# Editing a minibinder against a Haematobacter TNase-like domain-containing protein

The starting design is a 67-residue minibinder whose two helices, joined by a loop, lie against a largely helical surface of a TNase-like domain-containing protein from Haematobacter. All structures and binding effects described here are computed, and none has been checked by experiment.

Target sequence: MRPVRSGTMFTLLSPPRMLRRALRLRSRLLFLVLLATLGPAGLDMGMAVVKPIHEGNGKTCRIWSVTDGDTLKLACLTRGLVNTRLRGFDTPELFSPGCPSEFARAVAATWLLRWKLWGAEHIEVRIGSRDLYGRSLATVLLDGRPLAAIMVSSGLARAYDGGRRQGWCGGLI

Starting design: DPDEEKIDELYDEADELIDELMKVYKKIEKLAAKNGYSMTPELEEAIQEFIELFMEFAPVVEKLAQQ

The predicted pose of the binder on its target:
């Protein structure tokens, strides 16, 4: 026979231990979110000094920031600052994720993009037309290889040609 | 309570992964600055580890969100 008084009271208030764990995790997750989104700014700027991108007409750009897994800000000698959408692939959303798993995948994809850009010896870009959001659509080659192929082969990006975007929550799709 | 024990294990795993993520991030910052922001084998390995930890973290945080 269980005392209903004791069980009901503890159930209504949630155990203090589980509440403390939930609150601690929330604060740690918030810090991780801020670190993942704002922390790399210094790293991106450091790499911008040392890593040129060639536009193919003798002009250069620098990677001002890696915004997420398929979006860059480029500082170009003749174009100024260019908000750039990378063509040929789609990655999970870093700033508007539909689920916690999408956020974690978005951070992974963003760091994969950093890895490949920073590790390439020669980066070429072709900057094309703007999308509906005013971003310049760009095609990138890393050491002669299409960036889109590199990103899609990782499993962290999907091939994308401008149609309807697929979600990143709920397992396979 | 077995349900609480499973939830505790998920919190423990999440905490451990967050600790590892923060440690590896600091390692990335130090390696990048130390080598003049050039890609070295050590920096490449640290970045790969960071990516893998986030991919391990995703299902853990998703399971906790479903609680």
């Amino acid at each position: 026979m269980r005392p209903v008084r004791s069980g009901t009271m503890f159930t209504l208030l949630s155990p203090p231990r589980m509440l403390r764990r939930a609150l601690r995790l929330r604060s740690r997750l918030l810090f991780l979110v801020l670190l993942a989104t704002l922390g790399p700014a210094g790293l991106d700027m450091g790499m911008a000094v040392v890593k040129p991108i060639h536009e193919g007409n003798g002009k250069t750009c620098r990677i001002w920031s890696v915004t997420d897994g398929d979006t860059l800000k480029l500082a170009c000698l003749t174009r100024g600052l260019v908000n750039t959408r990378l063509r040929g692939f789609d990655t999970p959303e870093l700033f508007s994720p539909g689920c916690p798993s999408e956020f974690a995948r978005a951070v992974a994809a963003t760091w994969l993009l950093r890895w490949k850009l920073w590790g390439a010896e020669h980066i070429e870009v072709r900057i094309g037309s703007r999308d509906l959001y005013g971003r310049s659509l760009a095609t990138v080659l890393l050491d002669g290889r299409p960036l889109a192929a590199i990103m899609v082969s990782s499993g962290l990006a999907r091939a994308y040609d401008g149609g309807r975007r697929q979600g990143w929550c709920g397992g396979l799709i | 309570d077995p349900d609480e024990e499973k939830i505790d294990e998920l919190y423990d795993e999440a905490d451990e992964l967050i600790d590892e993520l923060m440690k590896v991030y600091k390692k990335i910052e130090k390696l990048a600055a130390k080598n003049g922001y050039s890609m070295t084998p050590e920096l490449e390995e640290a970045i790969q580890e960071f990516i893998e930890l986030f991919m391990e973290f995703a299902p853990v945080v998703e399971k906790l969100a479903q609680q």

The binder's helix 1 presents acidic side chains to target arginines, then runs along nonpolar residues. Its loop reaches target Leu43 and Trp118, while helix 2 covers target Trp111, Trp115 and Ala104. Each round edits the parent sequence, meaning the best design so far.

## Round 1

What does D15A + F54W do? Binder Asp15 in helix 1 forms salt bridges with target Arg21, Arg24 and Arg28. Phe54 in helix 2 rests on target Leu32, Ala104 and Val107.

Result: The variant outperforms the start in silico and becomes the parent sequence. Binder Ala15 only grazes the target, but Trp54 adds contacts with target Ala36 and Ala108 and hydrogen-bonds to the Ala104 backbone. The larger ring may fill space beside these small alanines, though the edits are not tested separately.

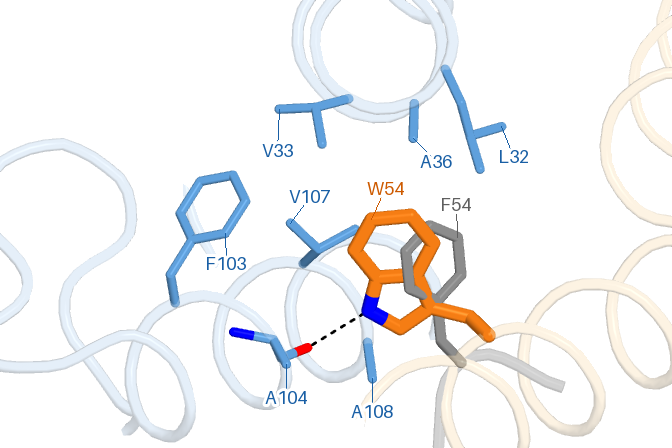
F54W near target Leu32, Ala36, Ala104 and Ala108, with the old side chain gray, the new one orange and target residues blue. In every panel, a dashed line is a polar contact in that particular model; only those that persist from model to model count as bonds in the text.

## Round 2

Binder Tyr37 in the loop touches target Leu43, Gly46 and Met47, while Phe50 in helix 2 meets target Ala36 and Trp111. How does Y37E + F50W fare?

Result: It underperforms badly in silico, with no reliable placement on the target. A charge beside nonpolar residues or crowding by the larger ring could be responsible.

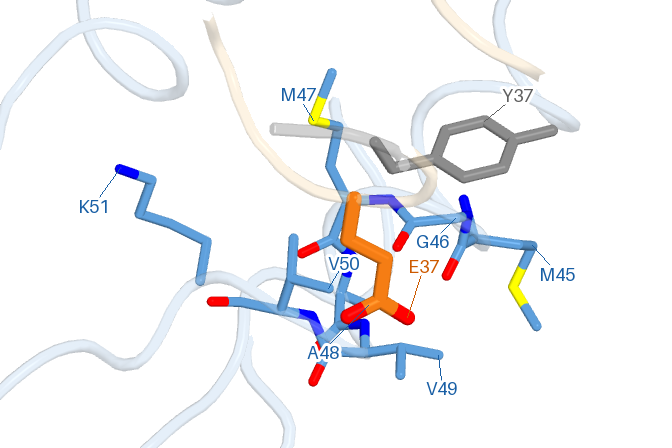
Y37E, overlaid on the parent's pose, near target Gly46, Met47 and Val50.

## Round 3

What follows from Y25R + E62L? Binder Tyr25 in helix 1 contacts target Leu35, Gly39, Pro40 and Trp111 and hydrogen-bonds to the Gly39 backbone. Glu62 in helix 2 only brushes target Leu172 and Ile173.

Result: The pair falls far below the parent in silico, and its binding position is uncertain. Long, positively charged arginine may suit this nonpolar patch poorly, but E62L could also contribute.

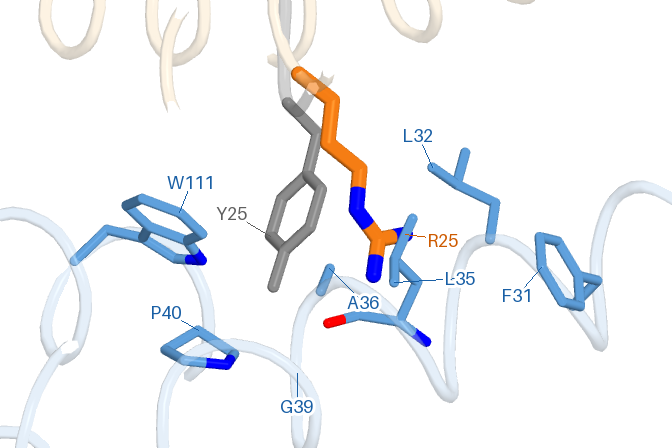
Y25R, overlaid on the parent's pose, near target Leu35, Gly39 and Trp111.

## Round 4

How does Y25F + Y37E compare? It removes the hydroxyl from binder Tyr25, which bonds to target Gly39, and the ring from Tyr37, which lies on target Leu43, Gly46 and Met47.

Result: In silico, it underperforms by a wide margin. Binder Phe25 keeps most of the packing but loses the hydrogen bond. Glu37 trades its packing for a backbone hydrogen bond with target Trp118. Y37E is shared with round 2, which casts suspicion on the loop edit without isolating it.

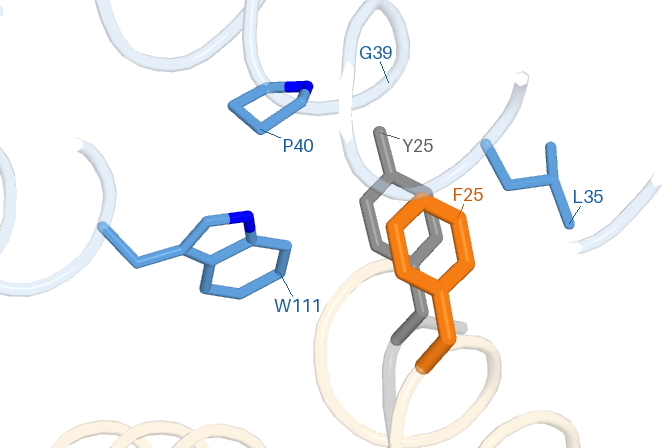
Y25F beside target Leu35, Gly39, Pro40 and Trp111.

## Round 5

Binder Tyr37 covers target Leu43, Gly46 and Met47, and Ala58 in helix 2 lightly touches target Ala104 and Ile173. What happens with Y37F + A58Q?

Result: This variant heavily underperforms in silico. Binder Phe37 touches target Leu43, Gly46 and Trp118, and Gln58 meets target Ser101 and Ala104. Elsewhere, binder Val61 leaves target Leu29. A longer side chain at 58 may nudge helix 2 out of place, or the loop may need its tyrosine.

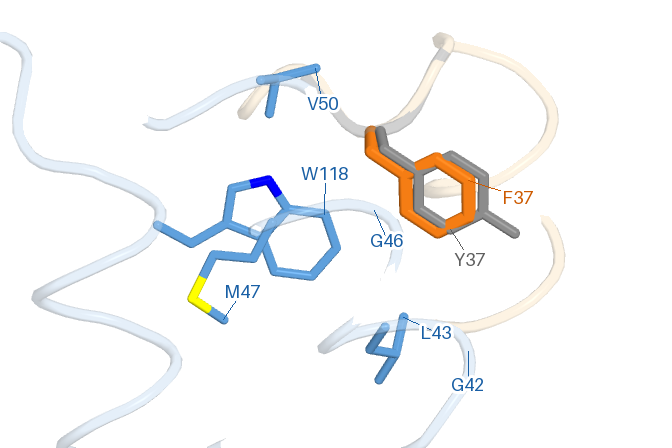
Y37F among target Leu43, Gly46, Met47 and Trp118.

## Round 6

What is the effect of Q48M + A58F? Both sit in the binder's helix 2, where Gln48 rests on target Trp115 and Ala58 skims target Ala104 and Ile173.

Result: The computed outcome is far below the parent's. Binder Met48 keeps the Trp115 contact, and Phe58 lies against target Pro100, Ser101 and Ala104. Helix 1 loses some contacts, including binder Ile18 with target Leu25. Bulk at 58 may again disturb how the binder sits.

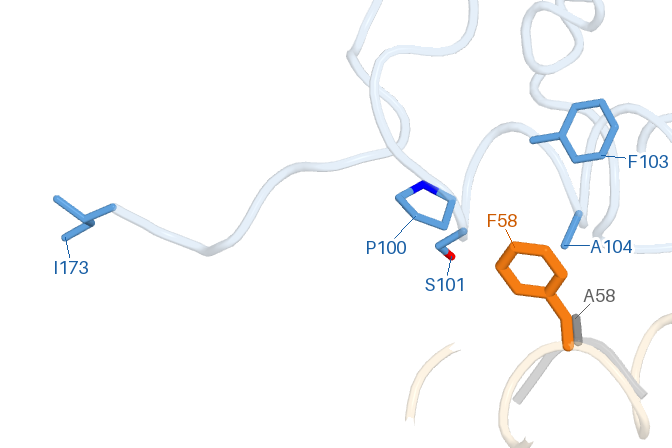
A58F near target Pro100, Ser101 and Ala104.

## Round 7

Where does Y25E + E44S leave the design? Binder Tyr25 spans target Leu35, Gly39, Pro40 and Trp111, while Glu44 in helix 2 both touches and hydrogen-bonds to target Trp115.

Result: It roughly matches the parent in silico and is not kept. Binder Glu25 still touches target Leu35 and Trp111, and Ser44 preserves the hydrogen bond. New contacts from binder Ala32 and Tyr37 to target Trp118 may compensate. The ring at 25 and its bond to target Gly39 thus appear dispensable here.

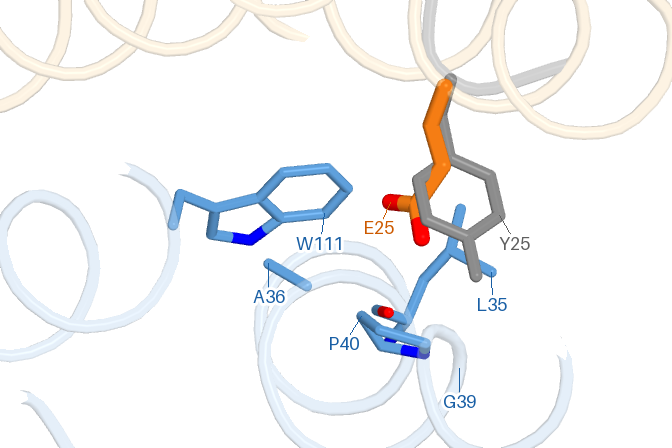
Y25E near target Leu35, Gly39 and Trp111.

## Round 8

Binder Glu4, early in helix 1, pairs with target Arg17 and touches Met18, while Ala58 has only a glancing contact with target Ala104. What does E4D + A58L bring?

Result: It brings severe underperformance in silico. Binder Asp4 keeps the old contacts, and Leu58 meets target Ser101 and Ala104. Glutamine, phenylalanine and leucine at 58 all accompany large losses, suggesting limited room, although each comes with another edit.

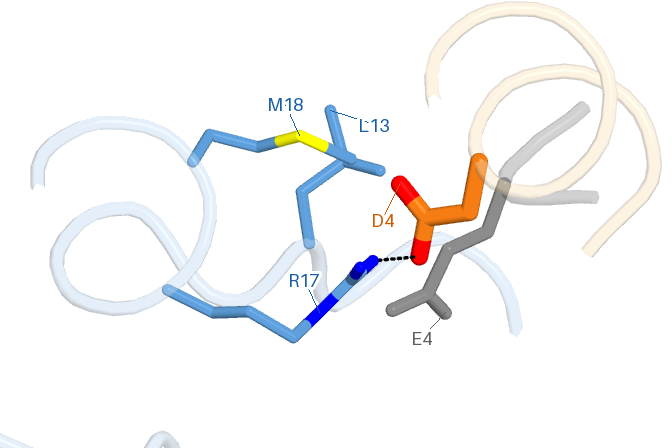
E4D beside target Arg17 and Met18.

## Round 9

How does E4K + M22R perform? In helix 1, binder Glu4 forms a salt bridge with target Arg17, and Met22 lies against target Phe31 and Leu32.

Result: The variant greatly underperforms in silico, and the model finds no convincing arrangement. Both edits bring positive charge toward an arginine-rich target helix, so repulsion is plausible, as is lost nonpolar packing at 22.

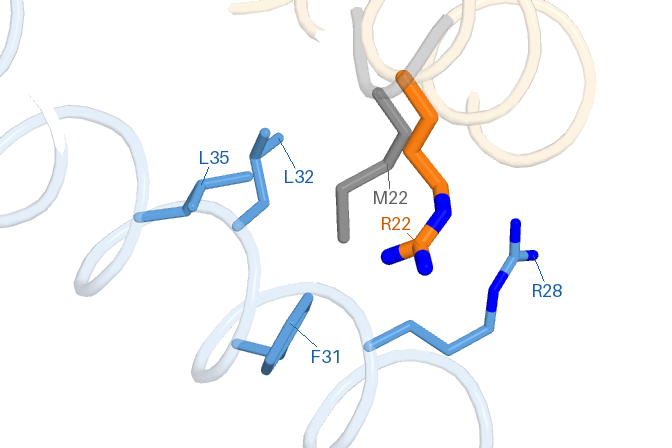
M22R, overlaid on the parent's pose, near target Arg28, Phe31 and Leu32.

## Round 10

What comes of M22V + W54Y? Binder Met22 touches target Phe31 and Leu32. Trp54 sits among target Leu32, Ala36, Ala104, Val107 and Ala108 and bonds to the Ala104 backbone.

Result: In silico, the parent outperforms it by far. The binder shifts, and neither new residue holds a consistent target contact. Valine may be too short and tyrosine's hydroxyl may fit the nonpolar pocket poorly, but their effects cannot be separated.

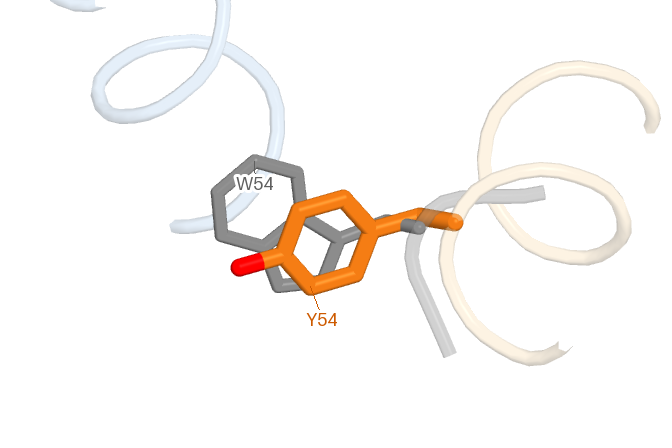
W54Y, with the old binder overlaid on the new pose and no target residue near enough to draw.

## Round 11

Binder Tyr37 rests on target Leu43, Gly46 and Met47, and Phe50 on target Ala36 and Trp111. How does the design respond to Y37I + F50P?

Result: It underperforms sharply in silico and cannot be placed reliably. Proline lacks a backbone NH and may disrupt helix 2. Every replacement of Tyr37 also accompanies a large loss, so either edit could be the cause.

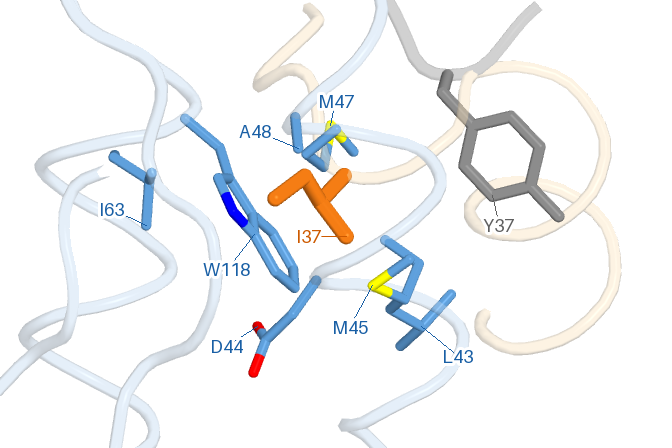
Y37I, overlaid on the parent's pose, near target Leu43, Met47 and Trp118.

## Round 12

What does L21I + V61L change? Binder Leu21 in helix 1 touches target Leu32, and Val61 in helix 2 touches target Leu29.

Result: The variant outperforms in silico and is the new parent sequence, carrying D15A and F54W forward too. Binder Ile21 stays on target Leu32, while Leu61 reaches target Pro100. Binder Ile18 now meets target Leu29, and Tyr25 and Glu29 gain target Leu43. Subtle nonpolar repacking may explain the gain.

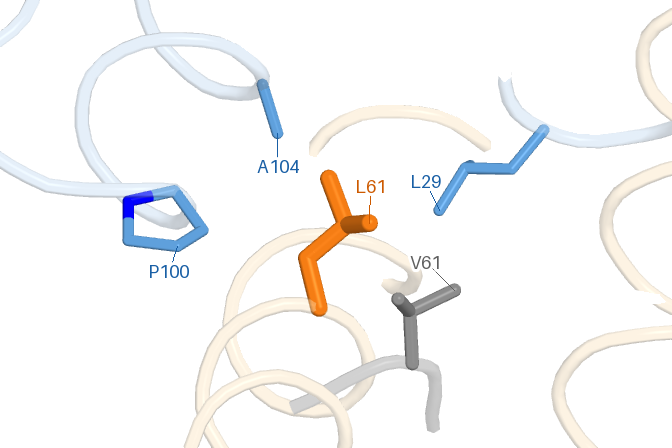
V61L near target Leu29, Pro100 and Ala104.

## Round 13

How does D3V + F50E compare with this parent? Binder Asp3 in helix 1 has no lasting target contact, and Phe50 rests on target Trp111.

Result: The two are about level in silico, so the parent stays. Binder Val3 also makes no lasting contact. Glu50 keeps touching target Trp111 and adds a hydrogen bond to it, which may make up for the missing ring.

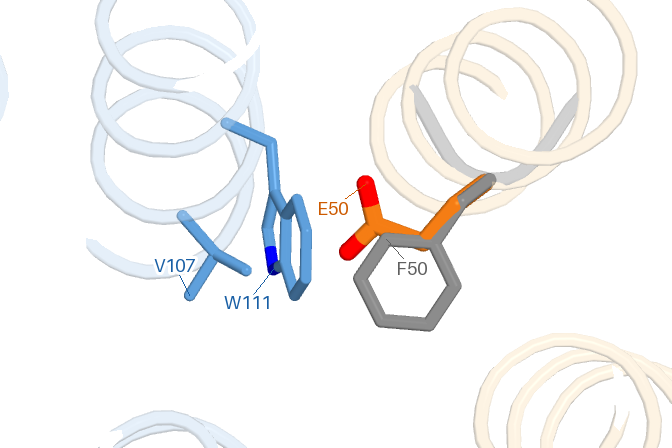
F50E beside target Val107 and Trp111.

## Round 14

In helix 1, binder Asp8 forms salt bridges with target Arg17 and Arg21, and Tyr11 lies across target Met18, Arg21, Ala22 and Leu25. What happens with D8V + Y11N?

Result: Performance in silico hardly changes, and the edits are dropped. Binder Val8 loses steady contact, Asn11 retains only target Leu25, and the salt bridge from binder Glu4 disappears. This end of the interface seems to contribute less than its contacts suggest.

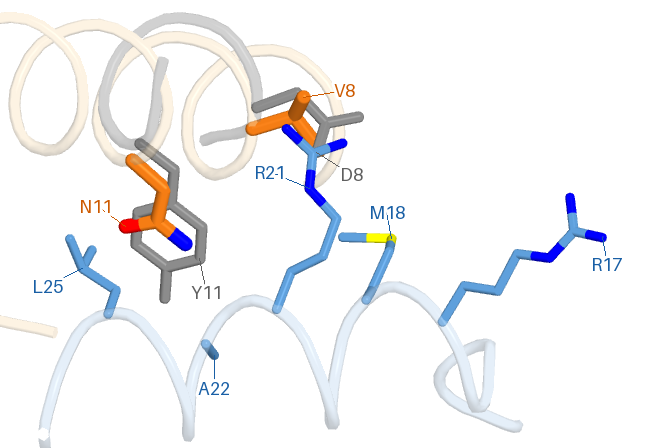
D8V + Y11N near target Arg17, Met18, Arg21 and Leu25.

## Round 15

What does E29Y + L61M do? Binder Glu29 in helix 1 touches target Leu43, and Leu61 touches target Pro100.

Result: It performs on a par with the parent in silico and is not adopted. Binder Tyr29 adds a hydrogen bond to the target's Gly39 backbone, and Met61 adds target Phe103. Binder Ile18 loses target Leu29 and Tyr25 loses target Leu43, so gains and losses may cancel.

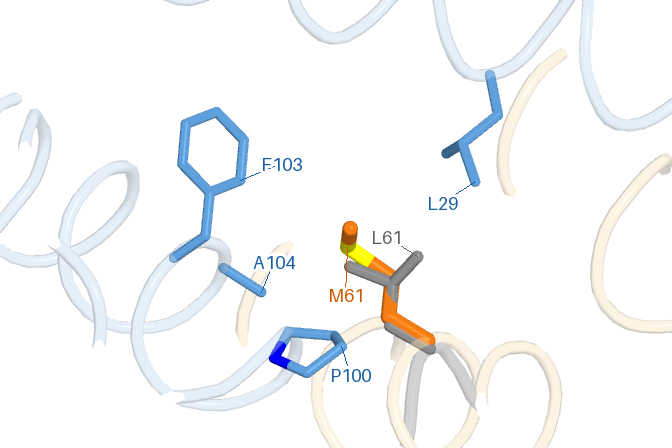
L61M near target Leu29, Pro100 and Phe103.

## Round 16

Binder Ala15 grazes target Leu25 and Arg28, while Leu61 rests on target Pro100. How does A15D + L61V, which restores both starting residues, fare?

Result: It essentially ties in silico, leaving the parent unchanged. Binder Asp15 regains salt bridges with target Arg21 and Arg28, and Val61 touches target Leu29 and Pro100. Unless these reversals offset each other, the earlier gains probably owe more to F54W and L21I.

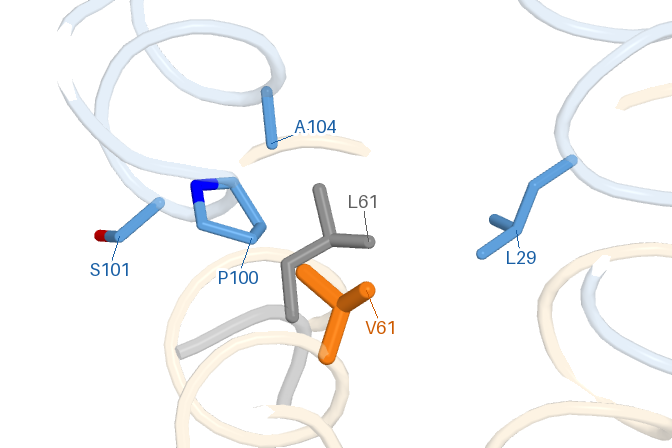
L61V near target Leu29, Pro100 and Ala104.

## What the target wants from a binder

The best design is that of round 12, carrying D15A + L21I + F54W + V61L. It far outperforms the start in silico, with a confidently predicted interface.

Final design: DPDEEKIDELYDEAAELIDEIMKVYKKIEKLAAKNGYSMTPELEEAIQEFIELWMEFAPVLEKLAQQ

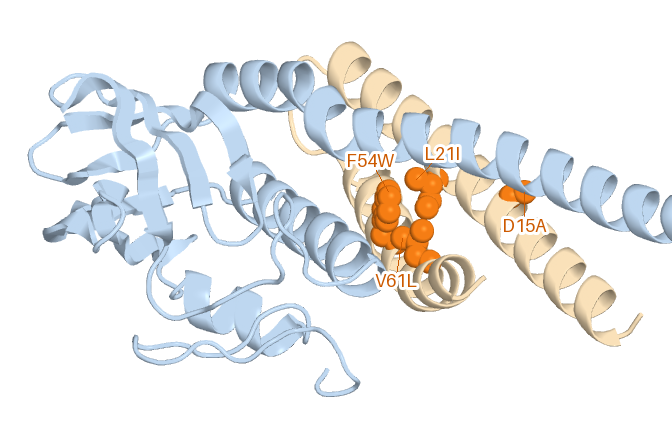
The final complex, with the target pale blue, the binder pale orange and side chains that differ from the start as orange spheres.

The predictions favor a nonpolar center, with binder Trp54 among target Leu32, Ala36, Ala104 and Val107, supported by Ile21 and Met22 on target Leu32 and Phe31. They favor keeping Tyr37 against target Leu43 and a small alanine at 58. Binder Ile47 and Ile51 cover target tryptophans, although neither is ever edited.

Other binder positions look more flexible. Valine, leucine and methionine all serve at 61, glutamate is tolerated at 25 and 50, and serine at 44. Acidic residues complement the target's arginines, but the salt bridges from 8 and 15 appear optional.

The models argue against bulk at 58, replacing Tyr37 or Met22, tyrosine at 54, tryptophan or proline at 50, and added positive charge along helix 1's contact face. Each of these lessons rests on paired edits, so the role of any single residue remains an inference.